Scientist: How does an antibody grip a surface that mixes acidic and basic side chains with greasy ones? That is the problem at this largely helical site on a DUF6455 domain-containing protein from Gemmobacter.

The target sequence is: MLANPRTQAHIQLMTRMARVVGADLDHLGDAEWSVALERCCACANPGSCEDWLDDNSDGAPQPPRFCPNRKLMTAAAG

The starting antibody Fv is: VH: EVKLVESGGGLVAPGGSLKLSCAASGFTFSDYAMSWVRQTPEKRLEWVAYISPFDSEEYYPDTVKGRFTISRDNAKNTLYLQMSSLKSEDTAIYYCIRVARKSSYWGQGTTLTVSS VL: DVLMTQTPLSLPVSLGDQASISCRSSQTLYYNPYFIGLEWYLQKPGQSPKLLIYRVSNRASGVPDRFSGSGSGTDFTLKISRVEAEDLGVYYCFQSLHYPATFGGGTKLEIK

The two are predicted to dock like this:
Amino acid sequence: MLANPRTQAHIQLMTRMARVVGADLDHLGDAEWSVALERCCACANPGSCEDWLDDNSDGAPQPPRFCPNRKLMTAAAG
Amino acid sequence: EVKLVESGGGLVAPGGSLKLSCAASGFTFSDYAMSWVRQTPEKRLEWVAYISPFDSEEYYPDTVKGRFTISRDNAKNTLYLQMSSLKSEDTAIYYCIRVARKSSYWGQGTTLTVSS
Amino acid sequence: DVLMTQTPLSLPVSLGDQASISCRSSQTLYYNPYFIGLEWYLQKPGQSPKLLIYRVSNRASGVPDRFSGSGSGTDFTLKISRVEAEDLGVYYCFQSLHYPATFGGGTKLEIK
């Protein structure tokens, strides 16, 4: 995986979201991971994502509705 | 099966240009970031270019920035490397790479020789 | 740029020996549990490099369990518990955390 500042920031948001909703992303295959990361990188709401994560640091049952990985995170929480 | 086949290498004079291609098959090309890595005659490996799955972001080391351009055509499942202002230190085998978190698939390589 | 220093440069072994290859980075390679930027590759004679180990210690698909990776921070080790003929070639460590991504200089595993 190639290091660059934008990819690292989005990996951080994605991993924070997984922790908040109880999803285990380590079980994702490479295709699912690549698609999830690209969705996060293309997301129009990174500031709203950070705000939501700060507000829900103790946990939440699912990601916010604007999260492009909402279904993926919900499936990975089971 | 994942398959990556590079082509377009050859002999070029210093200052010249050349475009490499990499034909991809056996996976959904648009899902993956792609990269080029070169291996010098001294067997050193050097990263030279990276492109995101939807070609929205491209990255290069300073050694090639401004001279090399990575691009992709997701409809044709093809990765490209346009090289210009070539120098003798660009002589290498160039590998096309499918980048992923748990895997890294390399083609067989295509050889560029930059010589007077 | 992050310097990746491999030792030894050449490692002569007998078949069945344990082999150990060191890689030291000039900066830490840890970012978070999903992104630890240290990989190991093997290039067999006449072939392109192939991934052996990702994220320090995880074997890539199809890699035998005689290969193990370990380390943290800036010091990393690849071990082969019992060397087989198919293990011969050049081993490279690779960091992908710091821009630009960089490789070690290689360690040639060869028969005595």
């Amino acid at each position: 995986m190639l290091a660059n500042p934008r990819t690292q920031a989005h990996i951080q948001l994605m991993t924070r979201m997984a922790r908040v909703v109880g999803a285990d992303l380590d079980h994702l295959g490479d295709a699912e991971w690549s698609v999830a990361l690209e969705r996060c990188c293309a997301c129009a709401n990174p500031g709203s994502c950070e705000d939501w994560l700060d507000d829900n640091s103790d946990g939440a049952p699912q990601p916010p509705r604007f999260c492009p990985n909402r279904k993926l995170m919900t499936a990975a929480a089971g | 099966e994942v398959k990556l086949v590079e082509s377009g290498g050859g002999l070029v004079a210093p200052g010249g240009s050349l475009k490499l291609s990499c034909a991809a098959s056996g996976f959904t090309f648009s899902d993956y970031a792609m990269s080029w890595v070169r291996q010098t005659p001294e067997k050193r490996l050097e990263w030279v270019a990276y492109i995101s799955p939807f070609d929205s972001e491209e990255y290069y080391p300073d050694t090639v920035k401004g001279r090399f351009t990575i691009s992709r055509d997701n409809a044709k499942n093809t990765l490209y490397l346009q090289m210009s202002s070539l120098k003798s230190e660009d002589t290498a085998i160039y590998y096309c790479i499918r980048v992923a978190r748990k895997s890294s698939y390399w083609g067989q390589g295509t050889t560029l020789t930059v010589s007077s | 740029d992050v310097l990746m220093t491999q030792t030894p440069l050449s490692l002569p072994v007998s078949l069945g020996d344990q082999a150990s290859i060191s890689c030291r980075s000039s900066q830490t390679l840890y970012y978070n549990p999903y992104f630890i930027g240290l990989e190991w590759y093997l290039q067999k004679p006449g072939q392109s490099p192939k991934l052996l180990i990702y994220r320090v210690s995880n074997r890539a698909s199809g890699v035998p369990d005689r290969f193990s990776g370990s380390g943290s921070g800036t010091d990393f080790t690849l071990k082969i518990s019992r060397v087989e003929a198919e293990d011969l070639g050049v081993y490279y460590c690779f960091q992908s955390l710091h821009y630009p991504a960089t490789f070690g200089g290689g360690t040639k595993l060869e028969i005595k």

Colleague: Structures and binding changes alike come from computational prediction, not laboratory measurement. Numbering is sequential along each chain. Antibody residues carry VH or VL, and all others belong to the target.

Scientist: VH Tyr59 lies against Asn4 and hydrogen-bonds to it. Is VH Tyr59Phe expected to increase affinity?

Colleague: No real change is expected, so the starting design remains our baseline, the best so far. Phenylalanine loses the bond but keeps the contact, suggesting that the hydroxyl adds little.

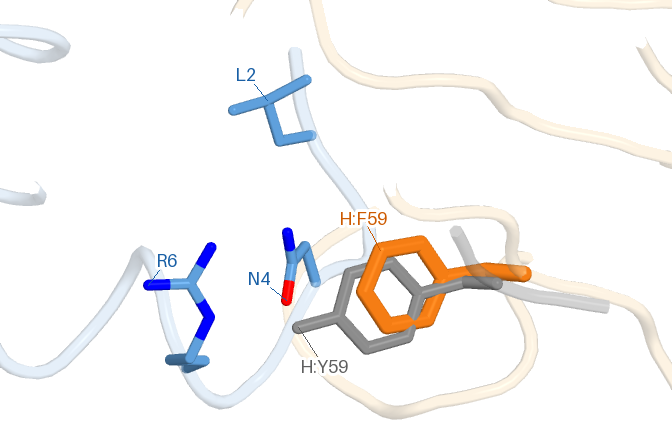
VH Tyr59Phe near Leu2, Asn4 and Arg6, with the old side chain gray, the new one orange and target residues blue. Each close-up shows one of several predicted models, with close polar atoms joined by dashes; only those that persist from model to model count as bonds in the text.

Scientist: VH Arg101 touches Met1 and Trp33 and forms a salt bridge with Asp26. What's the verdict on VH Arg101Lys?

Colleague: Unfavourable, with far weaker predicted binding. No reliable pose emerges to explain it, but positive charge alone seems insufficient here.

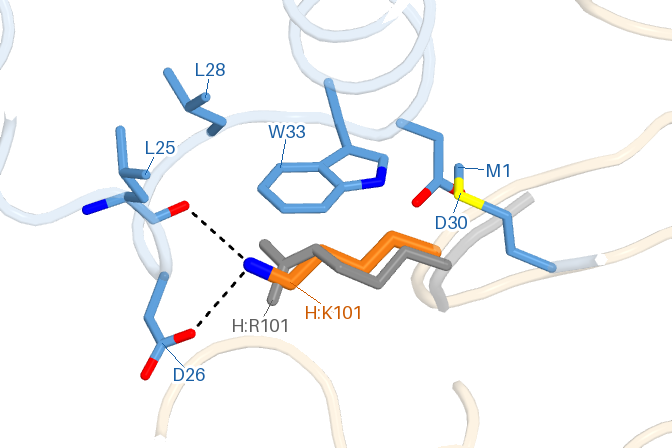
VH Arg101Lys with target Met1, Asp26 and Trp33.

Scientist: VH Ala100 rests against Asp30. Would swapping the baseline for the VH Ala100Lys design improve our hit?

Colleague: No, a large setback is predicted, despite the neighbouring acid. The antibody cannot be placed with confidence, so the cause is unclear.

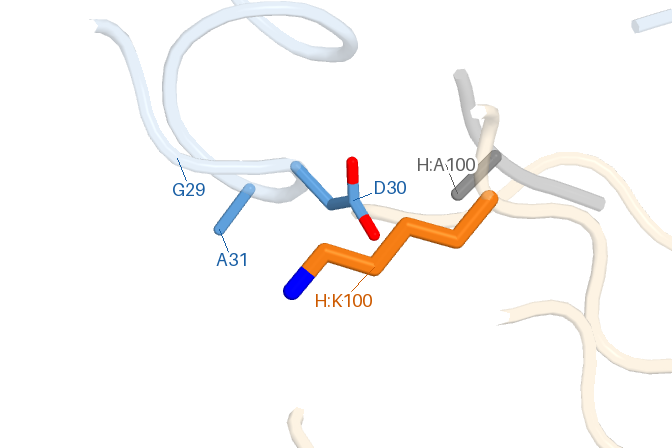
VH Ala100Lys laid onto the earlier pose, beside target Gly29, Asp30 and Ala31.

Scientist: VH Glu57 makes a salt bridge with Arg6. With VH Glu57Arg, is binding tightened or loosened?

Colleague: Loosened, by the look of the prediction. The new arrangement is uncertain, but replacing an attractive pair with two positive charges plausibly causes repulsion.

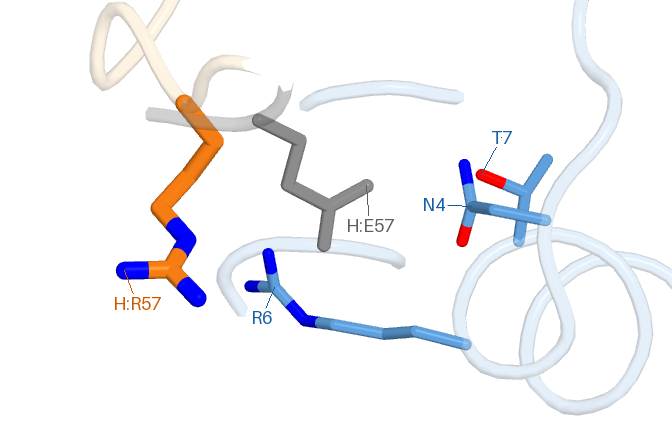
VH Glu57Arg near target Asn4, Arg6 and Thr7.

Scientist: Back to VH Arg101, with its contacts to Met1, Asp26 and Trp33. Does VH Arg101Tyr render the antibody less effective at binding?

Colleague: No, it is predicted to be more effective, and this becomes the baseline. Tyrosine gives up the salt bridge but still meets Met1 and Trp33, while its backbone hydrogen-bonds to Asp30. Perhaps the position suits a broad, flat group, which arginine and tyrosine have and lysine lacks.

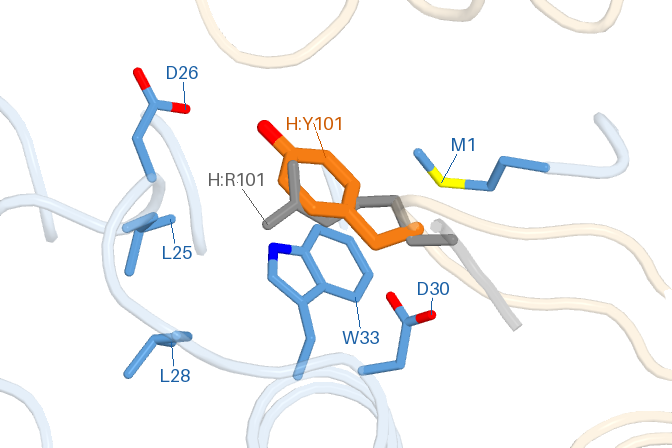
VH Arg101Tyr among target Met1, Asp26, Asp30 and Trp33.

Scientist: VL Tyr31 now leans on Gln12, and VL Pro33 only grazes Arg19. Does combining VL Tyr31Leu and VL Pro33Glu compromise recognition?

Colleague: No, predicted recognition improves, and both are carried forward. Leucine fits against Gln8, Ile11 and Gln12, while glutamate forms a salt bridge with Arg19. Either the fit along the helix or the charge pairing could be responsible, since they arrive together.

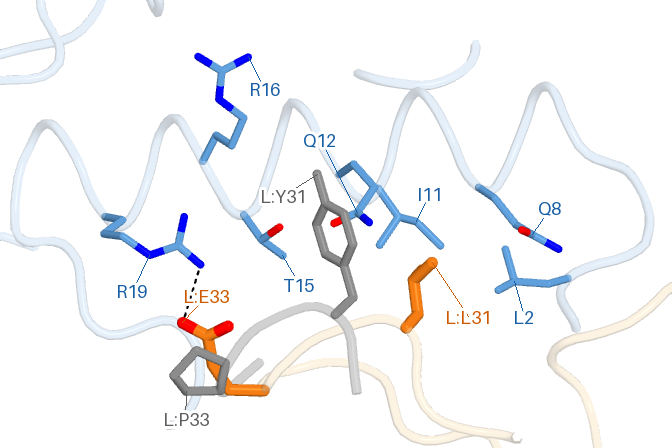
VL Tyr31Leu and VL Pro33Glu along target Gln8, Ile11, Gln12 and Arg19.

Scientist: VH Phe54 sits against Val35 and Glu38. Is VH Phe54His expected to increase affinity?

Colleague: No, it is expected to stay about level. Histidine hydrogen-bonds to Glu38 through backbone and side chain but loses Val35, possibly an even trade.

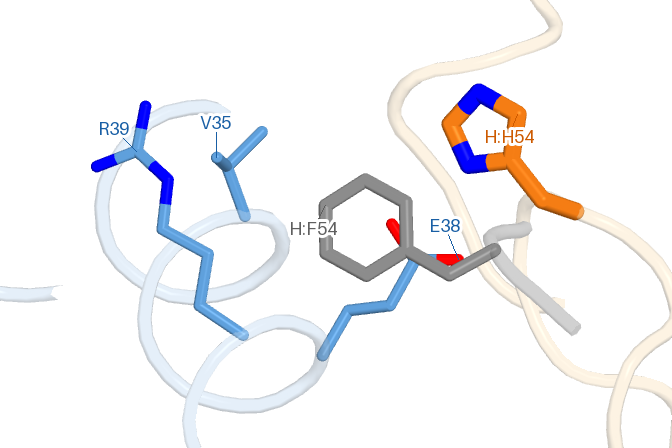
VH Phe54His beside target Val35, Glu38 and Arg39.

Scientist: And the verdict on VH Phe54Ser, which removes the ring from Val35 and Glu38 altogether?

Colleague: Neutral, with predicted binding essentially unchanged, so phenylalanine stays. Serine also hydrogen-bonds to Glu38, which suggests that polar bonding can stand in for bulk here.

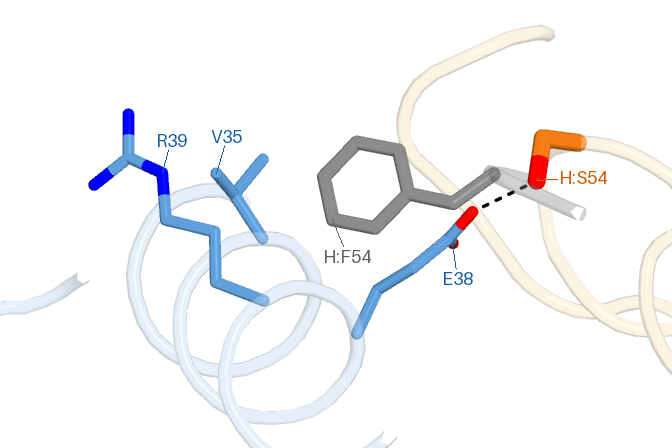
VH Phe54Ser beside target Val35, Glu38 and Arg39.

Scientist: VH Pro53 contacts Glu38, and VH Tyr101 lies on Trp33. Would a design with VH Pro53Leu and VH Tyr101Arg improve on the baseline?

Colleague: Yes, an improvement is predicted, and both substitutions stay. Leucine reaches Ser34 as well as Glu38, arginine regains Asp26 while keeping Trp33, and VH Asp55 picks up a salt bridge with Arg6. Tyrosine's earlier advantage over arginine makes it tempting to credit leucine, but no design isolates it.

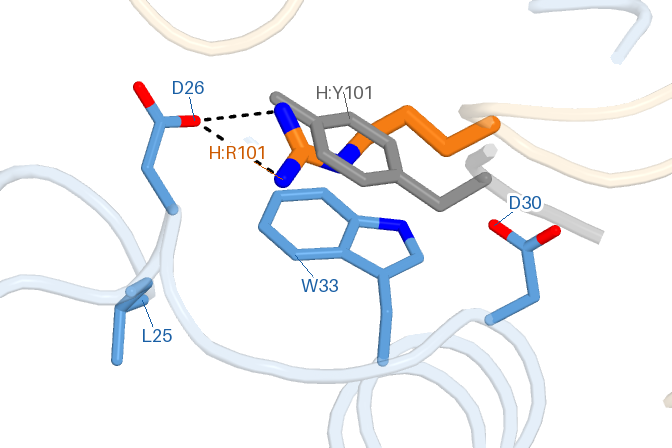
VH Tyr101Arg with target Leu25, Asp26, Asp30 and Trp33.

Scientist: VL Tyr34 nestles among Thr15, Leu25, Asp26 and Trp33, hydrogen-bonding to the Leu25 backbone. Does VL Tyr34Arg tighten or loosen binding?

Colleague: It loosens it greatly, going by the prediction. Arginine exchanges those contacts for a hydrogen bond to the Ala23 backbone, and neighbouring VL Asn32 lets go of Gln12 and Thr15. The ring probably fills a partly hydrophobic niche that suits a flexible, charged chain poorly.

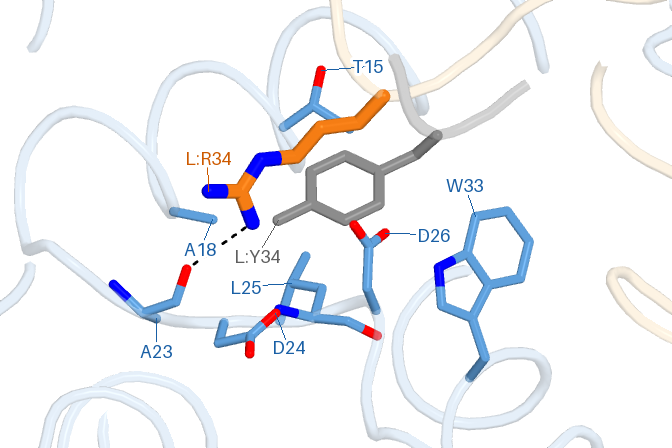
VL Tyr34Arg among target Thr15, Ala23, Leu25, Asp26 and Trp33.

Scientist: VL Leu97 touches Gln8 and bonds to it through its own backbone, while VL Ala101 just brushes Leu2. Do VL Leu97Pro and VL Ala101Leu make the antibody less effective?

Colleague: Yes, less effective in the prediction. Proline keeps the hydrogen bond without the packing, the new leucine hardly reaches Ala3, and VH Trp47 loses Leu2. Looser packing may be the cause, though neither substitution can be blamed alone.

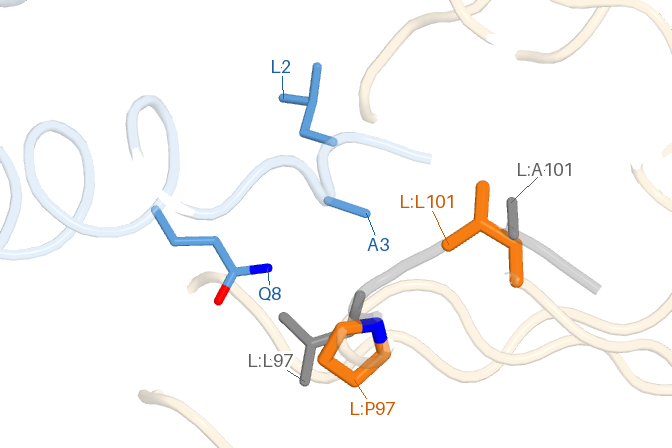
VL Leu97Pro and VL Ala101Leu near target Leu2, Ala3 and Gln8.

Scientist: VH Arg101 holds Asp26 and Trp33, and VL Leu31 spans Gln8, Ile11 and Gln12. Does VH Arg101Asn with VL Leu31Val compromise recognition?

Colleague: Yes, predicted recognition is severely compromised. Asparagine keeps only Trp33 and valine only Gln12, and the salt bridge from VH Asp55 to Arg6 disappears. Both replacements may be too short, but their effects cannot be separated.

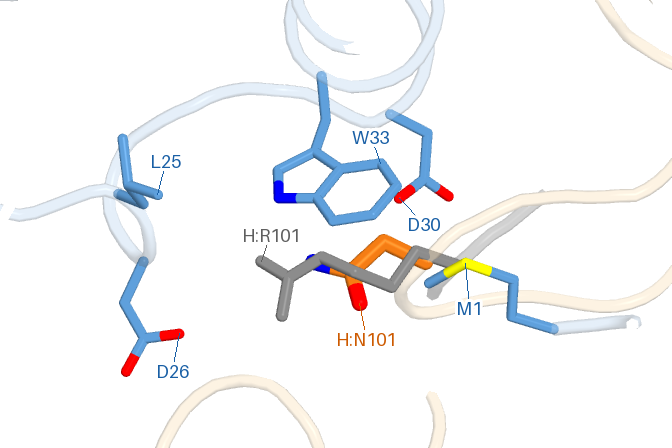
VH Arg101Asn with target Met1, Asp26 and Trp33.

Scientist: VH Asp31 is only just in reach of target Ala31 and Ser34. Should we expect higher affinity from VH Asp31Asn?

Colleague: No appreciable change is expected. Asparagine skims the same residues and Val35, so charge probably matters little at this edge.

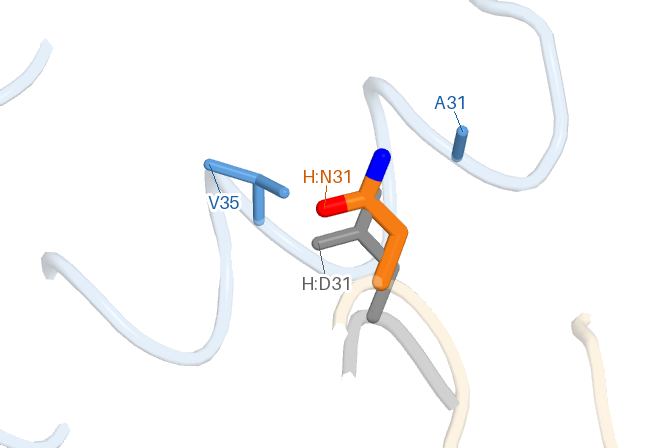
VH Asp31Asn near target Ala31 and Val35.

Scientist: VH Ala33 has no consistent contact with the target. What's the verdict on VH Ala33Tyr?

Colleague: Favourable: predicted binding improves, giving a new baseline. Tyrosine meets Met1 and Ser34 and hydrogen-bonds to Glu38, apparently filling space that alanine leaves empty. VH Asp31 and VH Tyr32 also gain contacts, although VH Asp55 loses its salt bridge with Arg6.

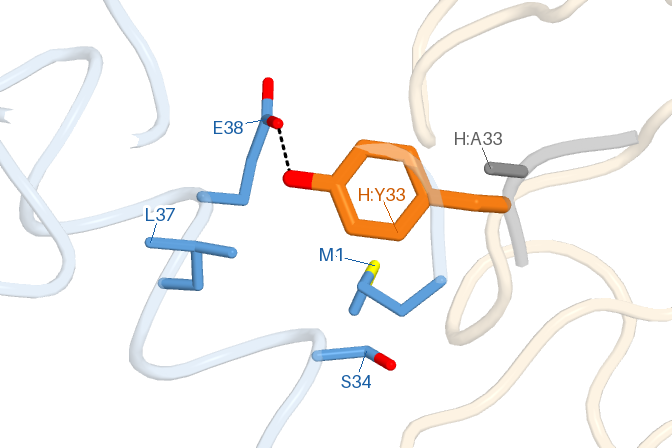
VH Ala33Tyr among target Met1, Ser34, Leu37 and Glu38.

Scientist: VH Tyr32 covers target Asp30 and Ala31. VH Ala100 also touches Asp30 and shares a backbone hydrogen bond with Met1. Would switching to VH Tyr32Thr with VH Ala100Phe improve our hit?

Colleague: No, it is predicted to be a lateral change, so the baseline holds. Threonine falls out of contact, while phenylalanine keeps the backbone bond and covers Asp30 and Ala31. One ring may compensate for the other, so size alone seems unlikely to explain the earlier lysine result.

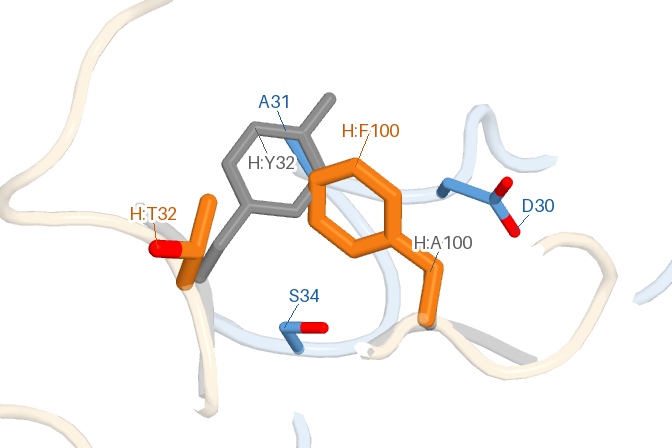
VH Tyr32Thr and VH Ala100Phe beside target Asp30, Ala31 and Ser34.

Scientist: VH Tyr50 presses on Leu2 and bonds to its backbone. VL Leu31 contacts Gln8, Ile11 and Gln12. With VH Tyr50Val and VL Leu31Gln, is binding tighter or looser?

Colleague: Seemingly neither, as modelled. Valine scarcely reaches Met1 and Leu2, and glutamine has no stable contact. However, VH Tyr33 shifts from Met1 to Leu2, and VH Val37 and VH Trp47 pick up Met1, which may offset the losses.

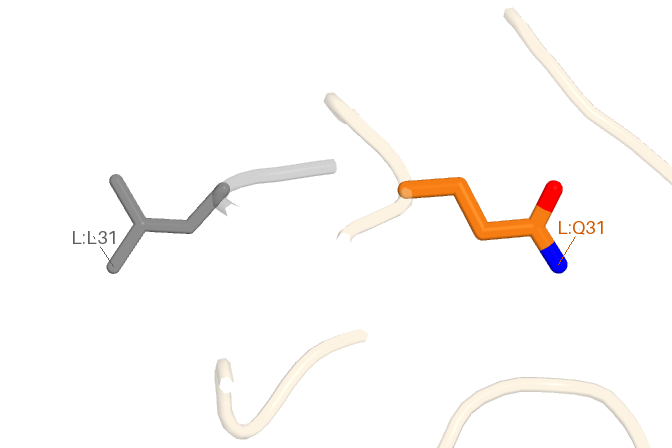
VL Leu31Gln, with the old binder laid onto the new pose and no target residue close enough to draw.

Scientist: The baseline keeps VH Tyr50 on Leu2, and VH Ser103 bonds to Asp30 through both backbone and side chain. Do VH Tyr50Arg and VH Ser103Arg render it less effective?

Colleague: Yes, weaker binding is expected. VH Arg50 touches Leu2 without the hydrogen bond, VH Arg103 retains only the backbone bond, and VH Tyr59 loses its bond to Asn4. Accommodating long, charged chains may be costly, at either position or both.

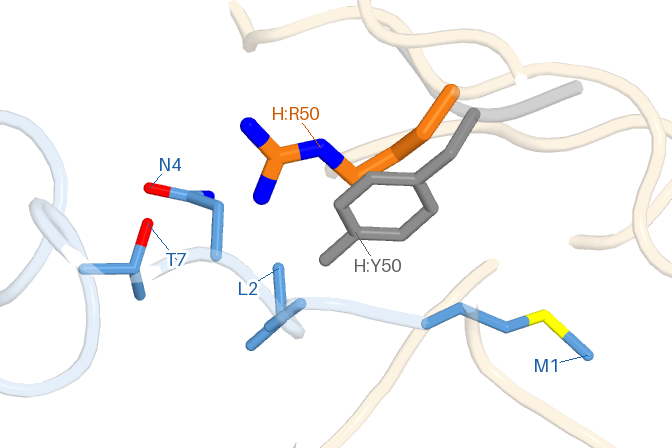
VH Tyr50Arg near target Met1, Leu2, Asn4 and Thr7.

Scientist: VH Ser103Ala removes just the hydroxyl that bonds to Asp30. Does that compromise recognition?

Colleague: No, predicted recognition is essentially unaffected, and serine stays. Alanine preserves the backbone bond to Asp30, so the hydroxyl appears dispensable.

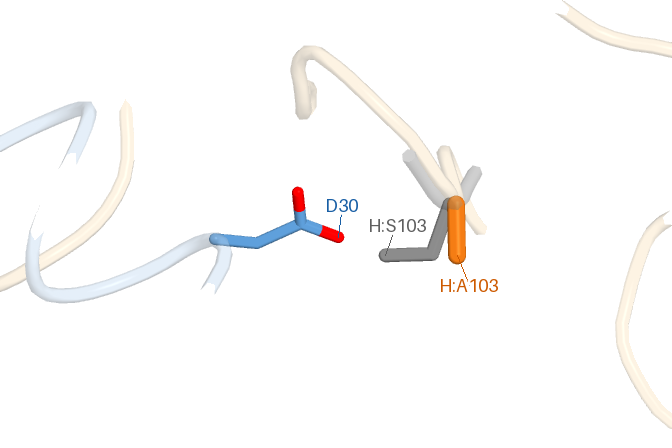
VH Ser103Ala beside target Asp30.

Scientist: Which design comes out best overall?

Colleague: The one carrying VH Ala33Tyr, VH Pro53Leu, VL Tyr31Leu and VL Pro33Glu, with VH Arg101 restored. Its interface is confidently modelled, and it is predicted to bind far better than the start.

Its sequence is: VH: EVKLVESGGGLVAPGGSLKLSCAASGFTFSDYYMSWVRQTPEKRLEWVAYISLFDSEEYYPDTVKGRFTISRDNAKNTLYLQMSSLKSEDTAIYYCIRVARKSSYWGQGTTLTVSS VL: DVLMTQTPLSLPVSLGDQASISCRSSQTLYLNEYFIGLEWYLQKPGQSPKLLIYRVSNRASGVPDRFSGSGSGTDFTLKISRVEAEDLGVYYCFQSLHYPATFGGGTKLEIK

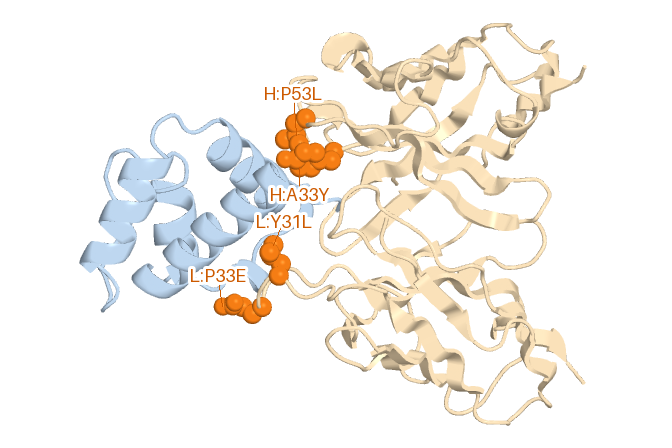
The final complex, with the target pale blue, the binder pale orange and side chains that differ from the start as orange spheres.

Scientist: So what does this target want from a binder?

Colleague: The predictions favour close packing with well-matched charges around it. They support aromatic rings at VL Tyr34, beside Leu25 and Trp33, and at VH Tyr33, between Met1 and Glu38. VH position 101 seems to need a broad, flat group against Trp33, either arginine or tyrosine. Acids suit the target's arginines, with VH Glu57 facing Arg6 and VL Glu33 facing Arg19, while VL Leu31 and VH Leu53 lie along helical surfaces. The gains for those last three antibody residues come only from paired substitutions.

The preferred model also surrounds Met1 and Leu2 with nonpolar groups and holds Asp30 with backbone hydrogen bonds. There is latitude at VH positions 31 and 54, and the hydroxyls of VH Tyr59 and VH Ser103 look optional. The predictions argue against lysine at VH 100 or 101, arginine at VH 57 or VL 34, and arginines at VH 50 and 103 together. They also disfavour shortening VH Arg101 and VL Leu31 together, or pairing VL Pro97 with VL Leu101. A nearby acid on the target is not reason enough to add a positive charge.